Student: What surface of the target does this antibody Fv cover?

Tutor: A mostly helical patch on a DNA transformation protein from Chelatococcus, where many acidic side chains lie among leucines, methionines and aromatic rings.

Student: Here are the starting sequences.

Target: MRDADDIAELFAPFRPVGIRRMFGGLGIYAEGKMFALAVDGEVYLKTDAAFAEALGHLGSRPFAYARKDGRVVTLSYWLLPDAAYDEPDMLADLSARALSIAGARP

Antibody: VH: EVQLVESGPGLVQPSQSLSITCTVSGFPVKSRGIHWVRQSPGKGLEWLGVILRFDKTRYNAAFISRLSITKDNSKSQVFFKMNSLQPNDTAVYYCDRSRGSSSGLDYWGQGTLVTVSA VL: DVLMTQSPLSLPVSLGDQASISCRSSQTLVDYYGYNRLEWYLQKPGQSPKLLIYKASNRAYGVPDRFSGSGSGTDFTLKISRVEAEDLGVYYCFQSEVTPATFGGGTKLEIK

Predicted starting complex, target first:
Amino acid sequence: MRDADDIAELFAPFRPVGIRRMFGGLGIYAEGKMFALAVDGEVYLKTDAAFAEALGHLGSRPFAYARKDGRVVTLSYWLLPDAAYDEPDMLADLSARALSIAGARP
Amino acid sequence: EVQLVESGPGLVQPSQSLSITCTVSGFPVKSRGIHWVRQSPGKGLEWLGVILRFDKTRYNAAFISRLSITKDNSKSQVFFKMNSLQPNDTAVYYCDRSRGSSSGLDYWGQGTLVTVSA
Amino acid sequence: DVLMTQSPLSLPVSLGDQASISCRSSQTLVDYYGYNRLEWYLQKPGQSPKLLIYKASNRAYGVPDRFSGSGSGTDFTLKISRVEAEDLGVYYCFQSEVTPATFGGGTKLEIK
Repeated sequence: MRDADDIAELFAPFRPVGIRRMFGGLGIYAEGKMFALAVDGEVYLKTDAAFAEALGHLGSRPFAYARKDGRVVTLSYWLLPDAAYDEPDMLADLSARALSIAGARP
Repeated sequence: EVQLVESGPGLVQPSQSLSITCTVSGFPVKSRGIHWVRQSPGKGLEWLGVILRFDKTRYNAAFISRLSITKDNSKSQVFFKMNSLQPNDTAVYYCDRSRGSSSGLDYWGQGTLVTVSA
Repeated sequence: DVLMTQSPLSLPVSLGDQASISCRSSQTLVDYYGYNRLEWYLQKPGQSPKLLIYKASNRAYGVPDRFSGSGSGTDFTLKISRVEAEDLGVYYCFQSEVTPATFGGGTKLEIK
């Protein structure tokens, strides 16, 4: 996933999204909330523990990066399953769940 | 009418690279996943990898170290490159279209025979 | 990798017979939506494979209704109610639920 037009097309089955540049990638927004991010050609969805487990069964993994000191930091964003790139309904369902999770913050 | 046509070198020397071009017509190549499958007498049908919508790629782990799939949407072409060929890589190579939101490879090319000399 | 095991490897028939081909997977093929990601292909001599059945039981475009697919999870069957000469060739099952996608070893349908 390389540019804002591709991201907008990918998420069209879900809804129009806002896209903002951030360090190392793009933040993907709906309803003013970041529910996904794009880094190094991969898309990641916002998760809670239950959603992360479900995505893990679909072959997903958490977004992680190494700090200069060698520590690996993981975020609560998990890889969009490959099938969702060819399955618009799956893309929409997973995105809706990610957005709901993003909106659940107190 | 949907068509996929593979164009490859026919004969390859051992340790050389293989390049095959899949030319598609009847649909925008960006709209569907394009899979690569080969068929050999010893191994039957083997799935090699896919280039999905938005240039997302996945490779069979057995081939990931030597396989690259790319595409040019404006030319309606998908490019398959595999390095370090051995005689057991002799096969008919196919490019195939994904059905999209359902499973299956609904259109196959006629295939191109690639022979790696012994 | 998911192992796809077909039986029989060769199925000799007379024209007009019913034929039944089995495919078993080493793990479930049920996807996120509850569909079985299992396809059947026919490869006639000198041709590339053609899709017959997708999602275990749905006939692809142009496939005669004498072909039917059934099964779920790990056990799948392709049936041909009345074999015709154009049905001869090699049948392959294929799973696309788990990467790498994998094919069965094939079942050759041939005249006795």

How should I read each step?

Tutor: All structures and outcomes here come from computation, not experiment. Each step is compared with the working design, the best so far. Antibody residues are labelled heavy or light, and the rest are the target's. Numbering is sequential along each chain.

Student: What happens with arginine in place of heavy Gly100, which grazes Asp86 and Glu87 from CDR-H3?

Tutor: It is predicted to be harmless, but is not kept. Heavy Ser102 now meets Glu87, yet the arginine forms no salt bridge. Nearby opposite charges do not necessarily pair.

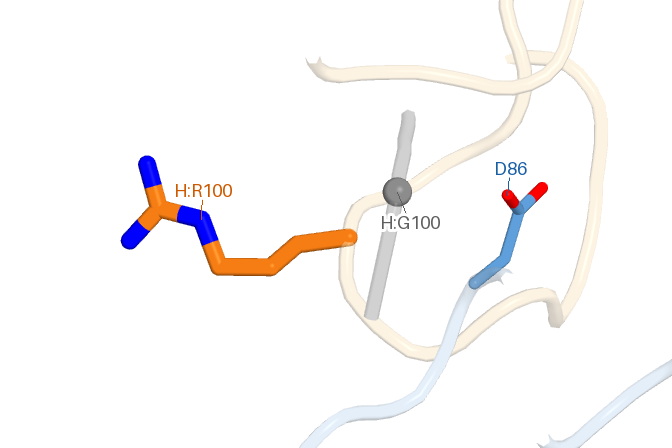
Arginine in place of heavy Gly100 near Asp86, with the old residue gray, the new orange and the target blue. These views use one predicted model apiece and draw its polar contacts as dashes; the text goes by what most predictions agree on, which may be fewer bonds.

Student: What about isoleucine in place of heavy Lys56 and leucine in place of light Val98?

Tutor: The lysine pairs with Glu42 and touches Tyr85, while the valine has no lasting contact. The variant ranks far higher and becomes the working design. Isoleucine rests against Met1 and Tyr85, and leucine reaches Leu58. Light Tyr33 also meets Asp93, and light Thr99 hydrogen-bonds to Asp82. Added hydrophobic contact probably outweighs the lost salt bridge, though neither swap can be credited alone.

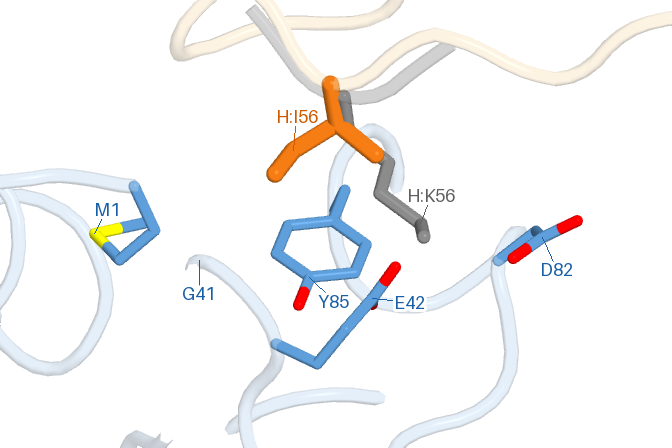
Isoleucine in place of heavy Lys56, with Met1, Glu42 and Tyr85.

Student: And tyrosine in place of heavy Phe54, valine in place of heavy Ile56 and leucine in place of heavy Arg58?

Tutor: In CDR-H2, the phenylalanine touches Met1, Asp6, Glu9 and Leu10, the isoleucine touches Met1 and Tyr85, and the arginine pairs with Glu42 and Asp82. The set ranks far lower and is dropped. No reliable binding arrangement emerges, so blaming the lost salt bridges or altered packing is guesswork.

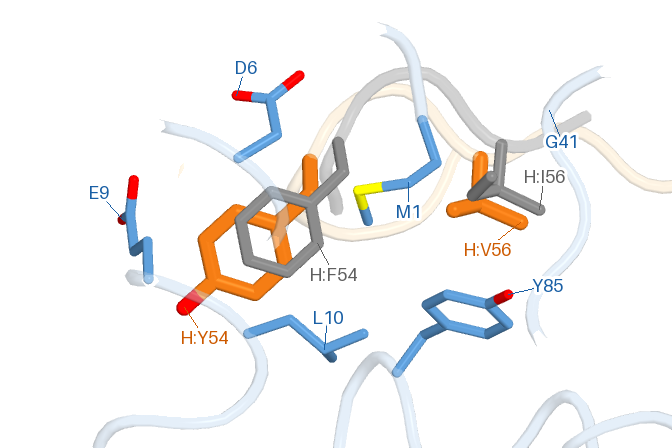
Tyrosine and valine in place of heavy Phe54 and Ile56, overlaid on the earlier pose near Met1, Leu10 and Tyr85.

Student: Heavy Arg53 lies against Tyr85 and hydrogen-bonds to its backbone. How does lysine fare in its place?

Tutor: The modelled interaction gets much weaker, so arginine stays. Lysine only skims Tyr85 and Asp86, and light-chain contacts with Leu58, Asp93 and Arg97 disappear. Positive charge seems insufficient without arginine's reach and broad hydrogen-bonding group.

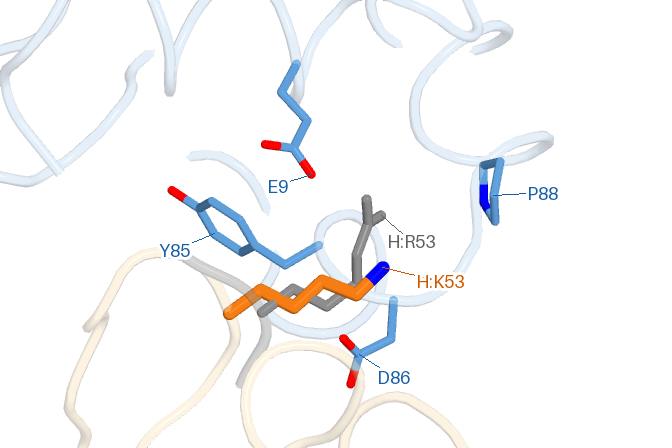
Lysine in place of heavy Arg53, with Glu9, Tyr85 and Asp86.

Student: What of serine in place of heavy Gly33, whose backbone hydrogen-bonds to Asp86 from CDR-H1?

Tutor: That ranks better and is carried forward. Serine keeps the backbone bond and adds its own to Asp86. Heavy Phe54 gains contact with Tyr85, although light Thr99 releases Asp82. A small hydroxyl group apparently suits this carboxylate.

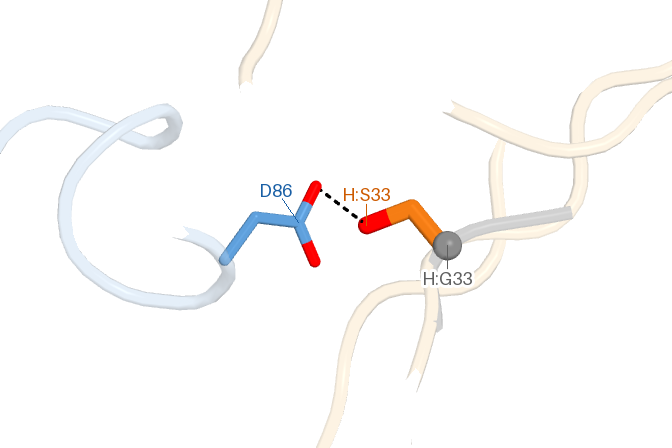
Serine in place of heavy Gly33, beside Asp86.

Student: Suppose there is methionine in place of heavy Arg53, tryptophan in place of light Asp31 and lysine in place of light Tyr33?

Tutor: The arginine now pairs with Glu9 besides bonding to Tyr85. The aspartate grazes Leu58, and the tyrosine touches Met90 and hydrogen-bonds to Asp93. Together the swaps are predicted to be harmful, and none is kept. Tryptophan covers Leu58, Ala83 and Met90, lysine pairs with Asp93, and heavy Lys30 takes over Glu9. However, methionine hardly reaches Tyr85, and light Tyr32 loses its bond to Arg97. Those losses may outweigh the gains.

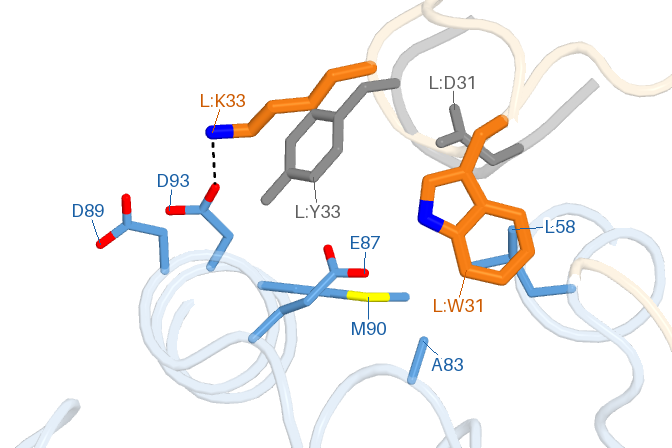
Tryptophan and lysine in place of light Asp31 and Tyr33, with Leu58, Met90 and Asp93.

Student: How about alanine in place of heavy Leu52 and glycine in place of light Tyr32?

Tutor: The leucine sits against Asp82 and Tyr85, while the tyrosine touches Leu58 and Leu94 and bonds to Arg97. This pair ranks far worse and is discarded. The antibody cannot be placed with confidence, plausibly because both chains lose packing surface.

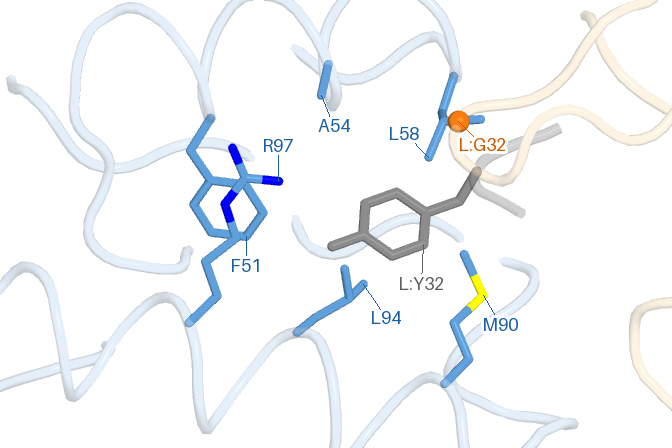
Glycine in place of light Tyr32, overlaid on the earlier pose near Leu58, Leu94 and Arg97.

Student: What does histidine do in place of light Tyr33, the CDR-L1 ring on Met90 and Asp93?

Tutor: It ranks lower, so tyrosine remains. Histidine merely brushes Glu87 and Met90, and hydrogen bonds to Asp86 and Arg97 vanish elsewhere. The smaller ring probably cannot span Met90 and Asp93.

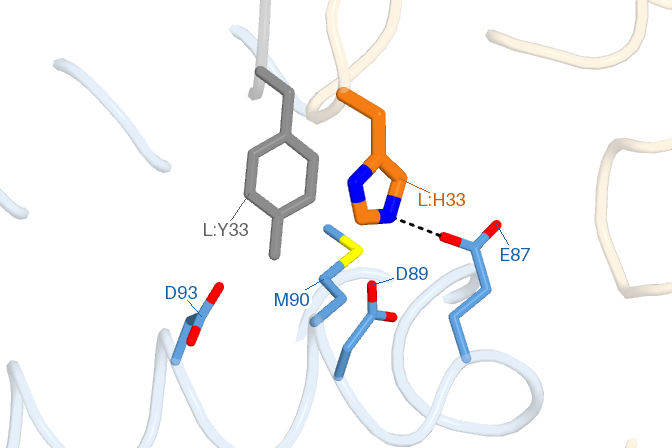
Histidine in place of light Tyr33, with Glu87, Met90 and Asp93.

Student: Heavy Ser31 has no consistent partner. What follows from tyrosine in its place?

Tutor: The swap is predicted to be very damaging and is left behind. Tyrosine touches Leu10 and Tyr85 and bonds to the Leu10 backbone, but the antibody sits differently. The bulky ring may be incompatible with the earlier arrangement, despite making contacts of its own.

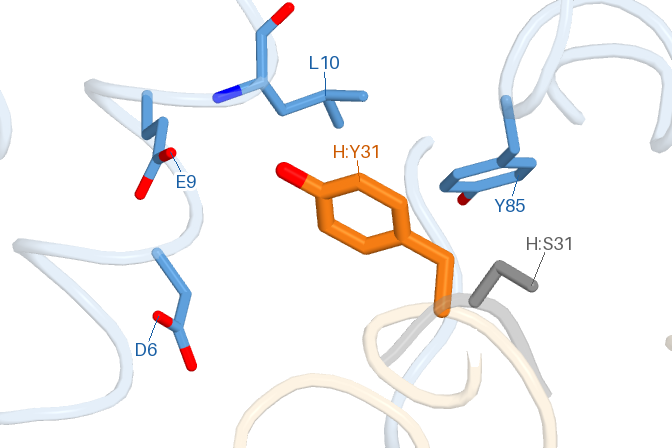
Tyrosine in place of heavy Ser31 near Leu10 and Tyr85, with the old binder overlaid on the new pose.

Student: And alanine in place of heavy Gly100, arginine in place of heavy Ser101 and tryptophan in place of light Leu98?

Tutor: Both heavy residues skim Asp86 and Glu87, and the leucine touches Leu58. The rank hardly moves, so the working design stands. Arginine meets Pro88 and makes a backbone-to-backbone bond with Asp86, and light Tyr32 reaches Ala54, but tryptophan loses Leu58. Gains and losses may cancel.

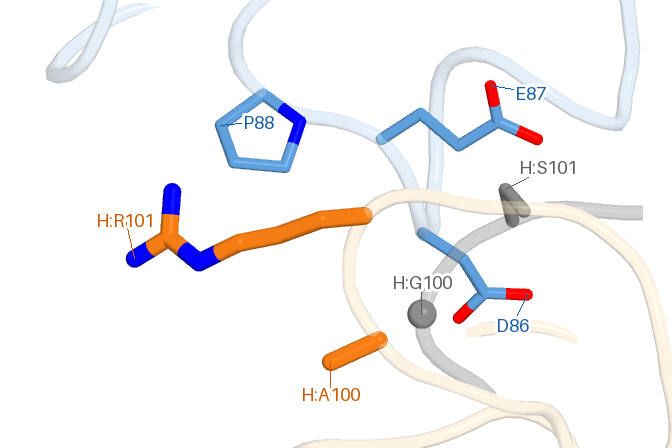
Alanine and arginine in place of heavy Gly100 and Ser101 near Asp86 and Pro88, with the old binder overlaid on the new pose.

Student: What about aspartate in place of light Tyr33, on Met90 and Asp93?

Tutor: The modelled interaction gets weaker, and the swap is dropped. Aspartate finds no stable partner, and light Tyr32 loses Arg97. Repulsion from Asp93 may contribute, but histidine also falls short here, so losing tyrosine's reach is the likelier common cause.

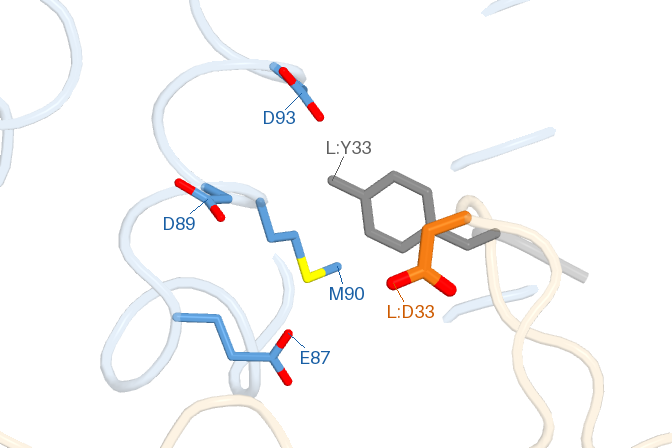
Aspartate in place of light Tyr33, with Asp89, Met90 and Asp93.

Student: Light Tyr32 contacts Leu58, Leu94 and Arg97. How does asparagine do in its place?

Tutor: It ranks far lower and is not retained. Of those partners only Leu58 remains, the antibody shifts, and heavy-chain contacts with Met1, Tyr85 and Asp86 are lost. A short polar side chain seems unable to anchor this hydrophobic patch.

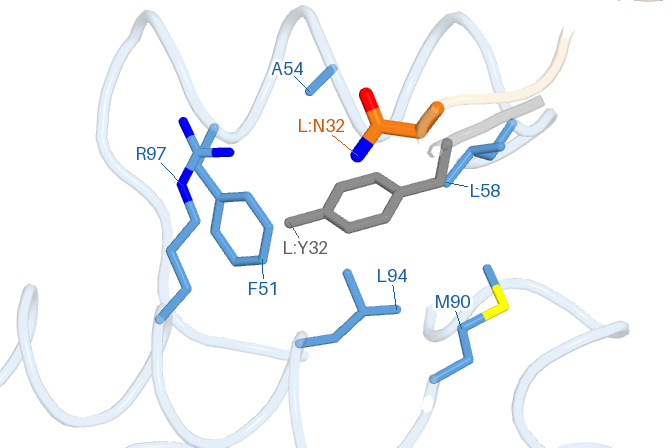
Asparagine in place of light Tyr32, with Leu58, Leu94 and Arg97.

Student: What comes of aspartate in place of heavy Phe54, lysine in place of heavy Arg58 and valine in place of light Tyr32?

Tutor: The phenylalanine nestles among Met1, Asp6, Glu9, Leu10 and Tyr85. The arginine pairs with Glu42 and Asp82, and the tyrosine spans Leu58, Leu94 and Arg97. The combination is predicted to be severely harmful and is discarded. There is no dependable pose to interpret, though Asp6 and Glu9 could repel the aspartate, and removing both rings probably costs packing.

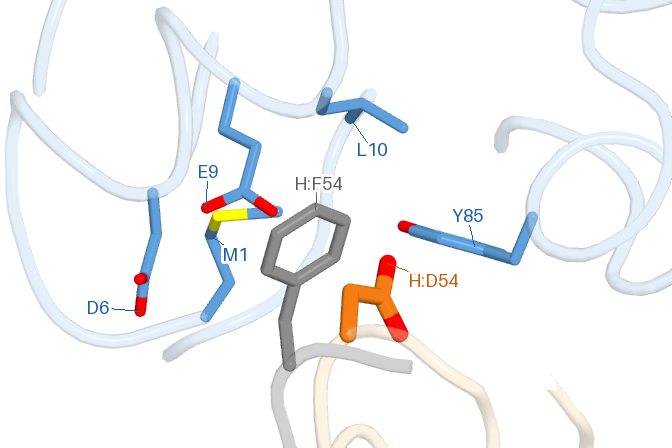
Aspartate in place of heavy Phe54, overlaid on the earlier pose near Asp6, Glu9 and Leu10.

Student: How about isoleucine in place of light Val30, glycine in place of light Tyr35 and leucine in place of light Glu97?

Tutor: The valine and glutamate graze Leu58, and the tyrosine has no regular partner. This set ranks higher, and all three swaps join the working design. Leucine only grazes Leu58, and the other two make no lasting contact, so the contacts do not explain the gain.

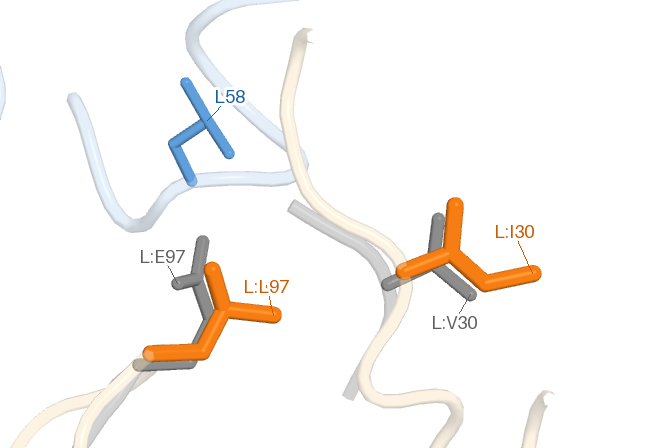
Isoleucine and leucine in place of light Val30 and Glu97, near Leu58.

Student: Light Tyr32 now touches Phe51 as well as Leu58, Leu94 and Arg97. What happens with methionine in its place?

Tutor: Methionine is predicted to be tolerated, ranking about level, so tyrosine stays. It fits against Phe51, Ala54, Leu58 and Leu94 without bonding to Arg97, while light Tyr33 loses Met90. Set beside asparagine, this suggests that hydrophobic bulk matters more here than the hydrogen bond.

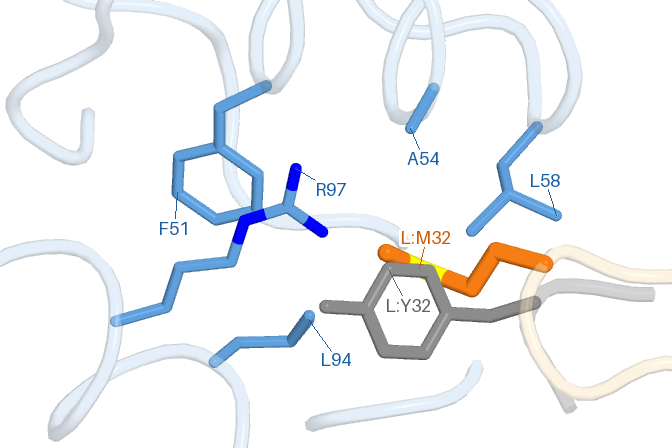
Methionine in place of light Tyr32, with Phe51, Ala54, Leu58 and Leu94.

Student: And lysine in place of heavy Ser103, with histidine in place of light Arg37?

Tutor: The serine brushes Glu87, with which the arginine forms a salt bridge. The modelled interaction is about unchanged, and neither swap is kept. Neither new residue holds the target, and hydrogen bonds to Asp86 are lost. Heavy Ser101 and Ser102 perhaps compensate through backbone bonds to Glu87.

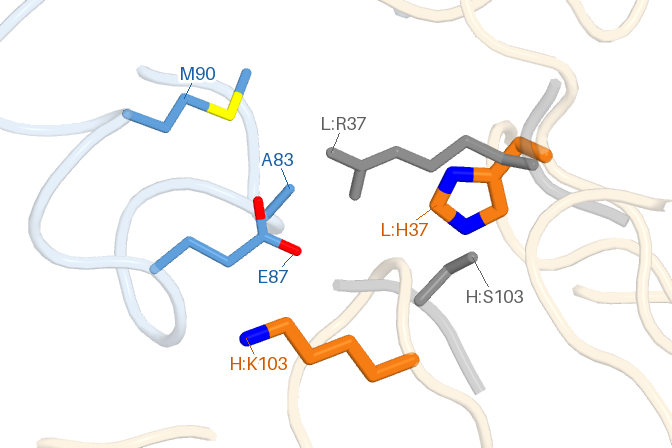
Lysine and histidine in place of heavy Ser103 and light Arg37, with Ala83, Glu87 and Met90.

Student: What of isoleucine in place of heavy Ser98 and serine in place of heavy Gly100?

Tutor: The existing serine hydrogen-bonds to Asp86, and the glycine skims Asp86, Glu87 and Pro88. The pair is predicted to be harmless, without a gain to carry forward. Isoleucine leans on Asp86, which the new serine scarcely reaches. Packing may offset the lost bond.

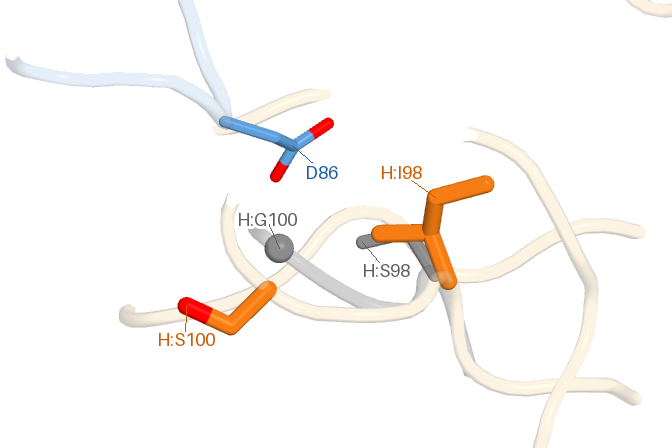
Isoleucine and serine in place of heavy Ser98 and Gly100, beside Asp86.

Student: Which design ranks best overall?

Tutor: The one carrying heavy Ser33 and Ile56 with light Ile30, Gly35, Leu97 and Leu98. It ranks far better than the start, and its interface is predicted with confidence.

Its sequence: VH: EVQLVESGPGLVQPSQSLSITCTVSGFPVKSRSIHWVRQSPGKGLEWLGVILRFDITRYNAAFISRLSITKDNSKSQVFFKMNSLQPNDTAVYYCDRSRGSSSGLDYWGQGTLVTVSA VL: DVLMTQSPLSLPVSLGDQASISCRSSQTLIDYYGGNRLEWYLQKPGQSPKLLIYKASNRAYGVPDRFSGSGSGTDFTLKISRVEAEDLGVYYCFQSLLTPATFGGGTKLEIK

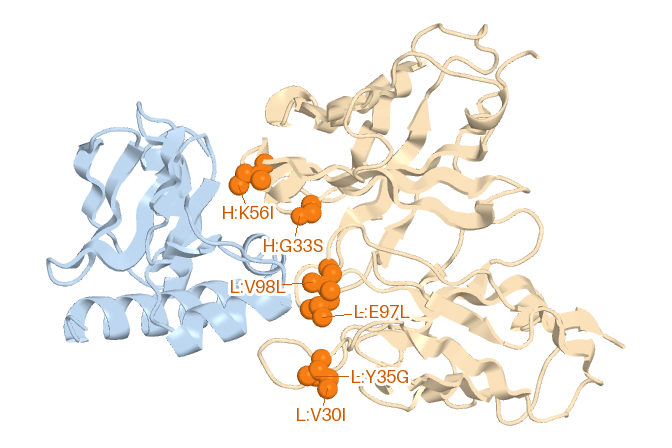
The whole final complex, with the target pale blue, the binder pale orange and the changed side chains as orange spheres.

Student: So what does this target want from a binder?

Tutor: The predictions favor hydrophobic packing bordered by well-placed partners for the acids. On the heavy chain, the clearest cases are Arg53, reaching Glu9 and the Tyr85 backbone, and Ser33, bonding to Asp86. Heavy Leu52, Phe54 and Ile56 supply nonpolar surface around Tyr85, and heavy Arg58 pairs with Glu42 and Asp82, though support for these comes from combined swaps.

On the light chain, the predictions favor a large hydrophobic residue, tyrosine or methionine, at position 32 against Phe51, Leu58 and Leu94, and tyrosine at position 33 across Met90 and Asp93. Light Leu98 adds contact with Leu58. The swaps in CDR-H3 appear tolerated but bring no net gain.

They disfavor lysine at heavy 53, a bulky tyrosine at heavy 31, and shorter polar side chains at light 32 or 33. Even on this acidic surface, extra positive charge brings no predicted advantage in these steps, and reach and fit seem to count for more.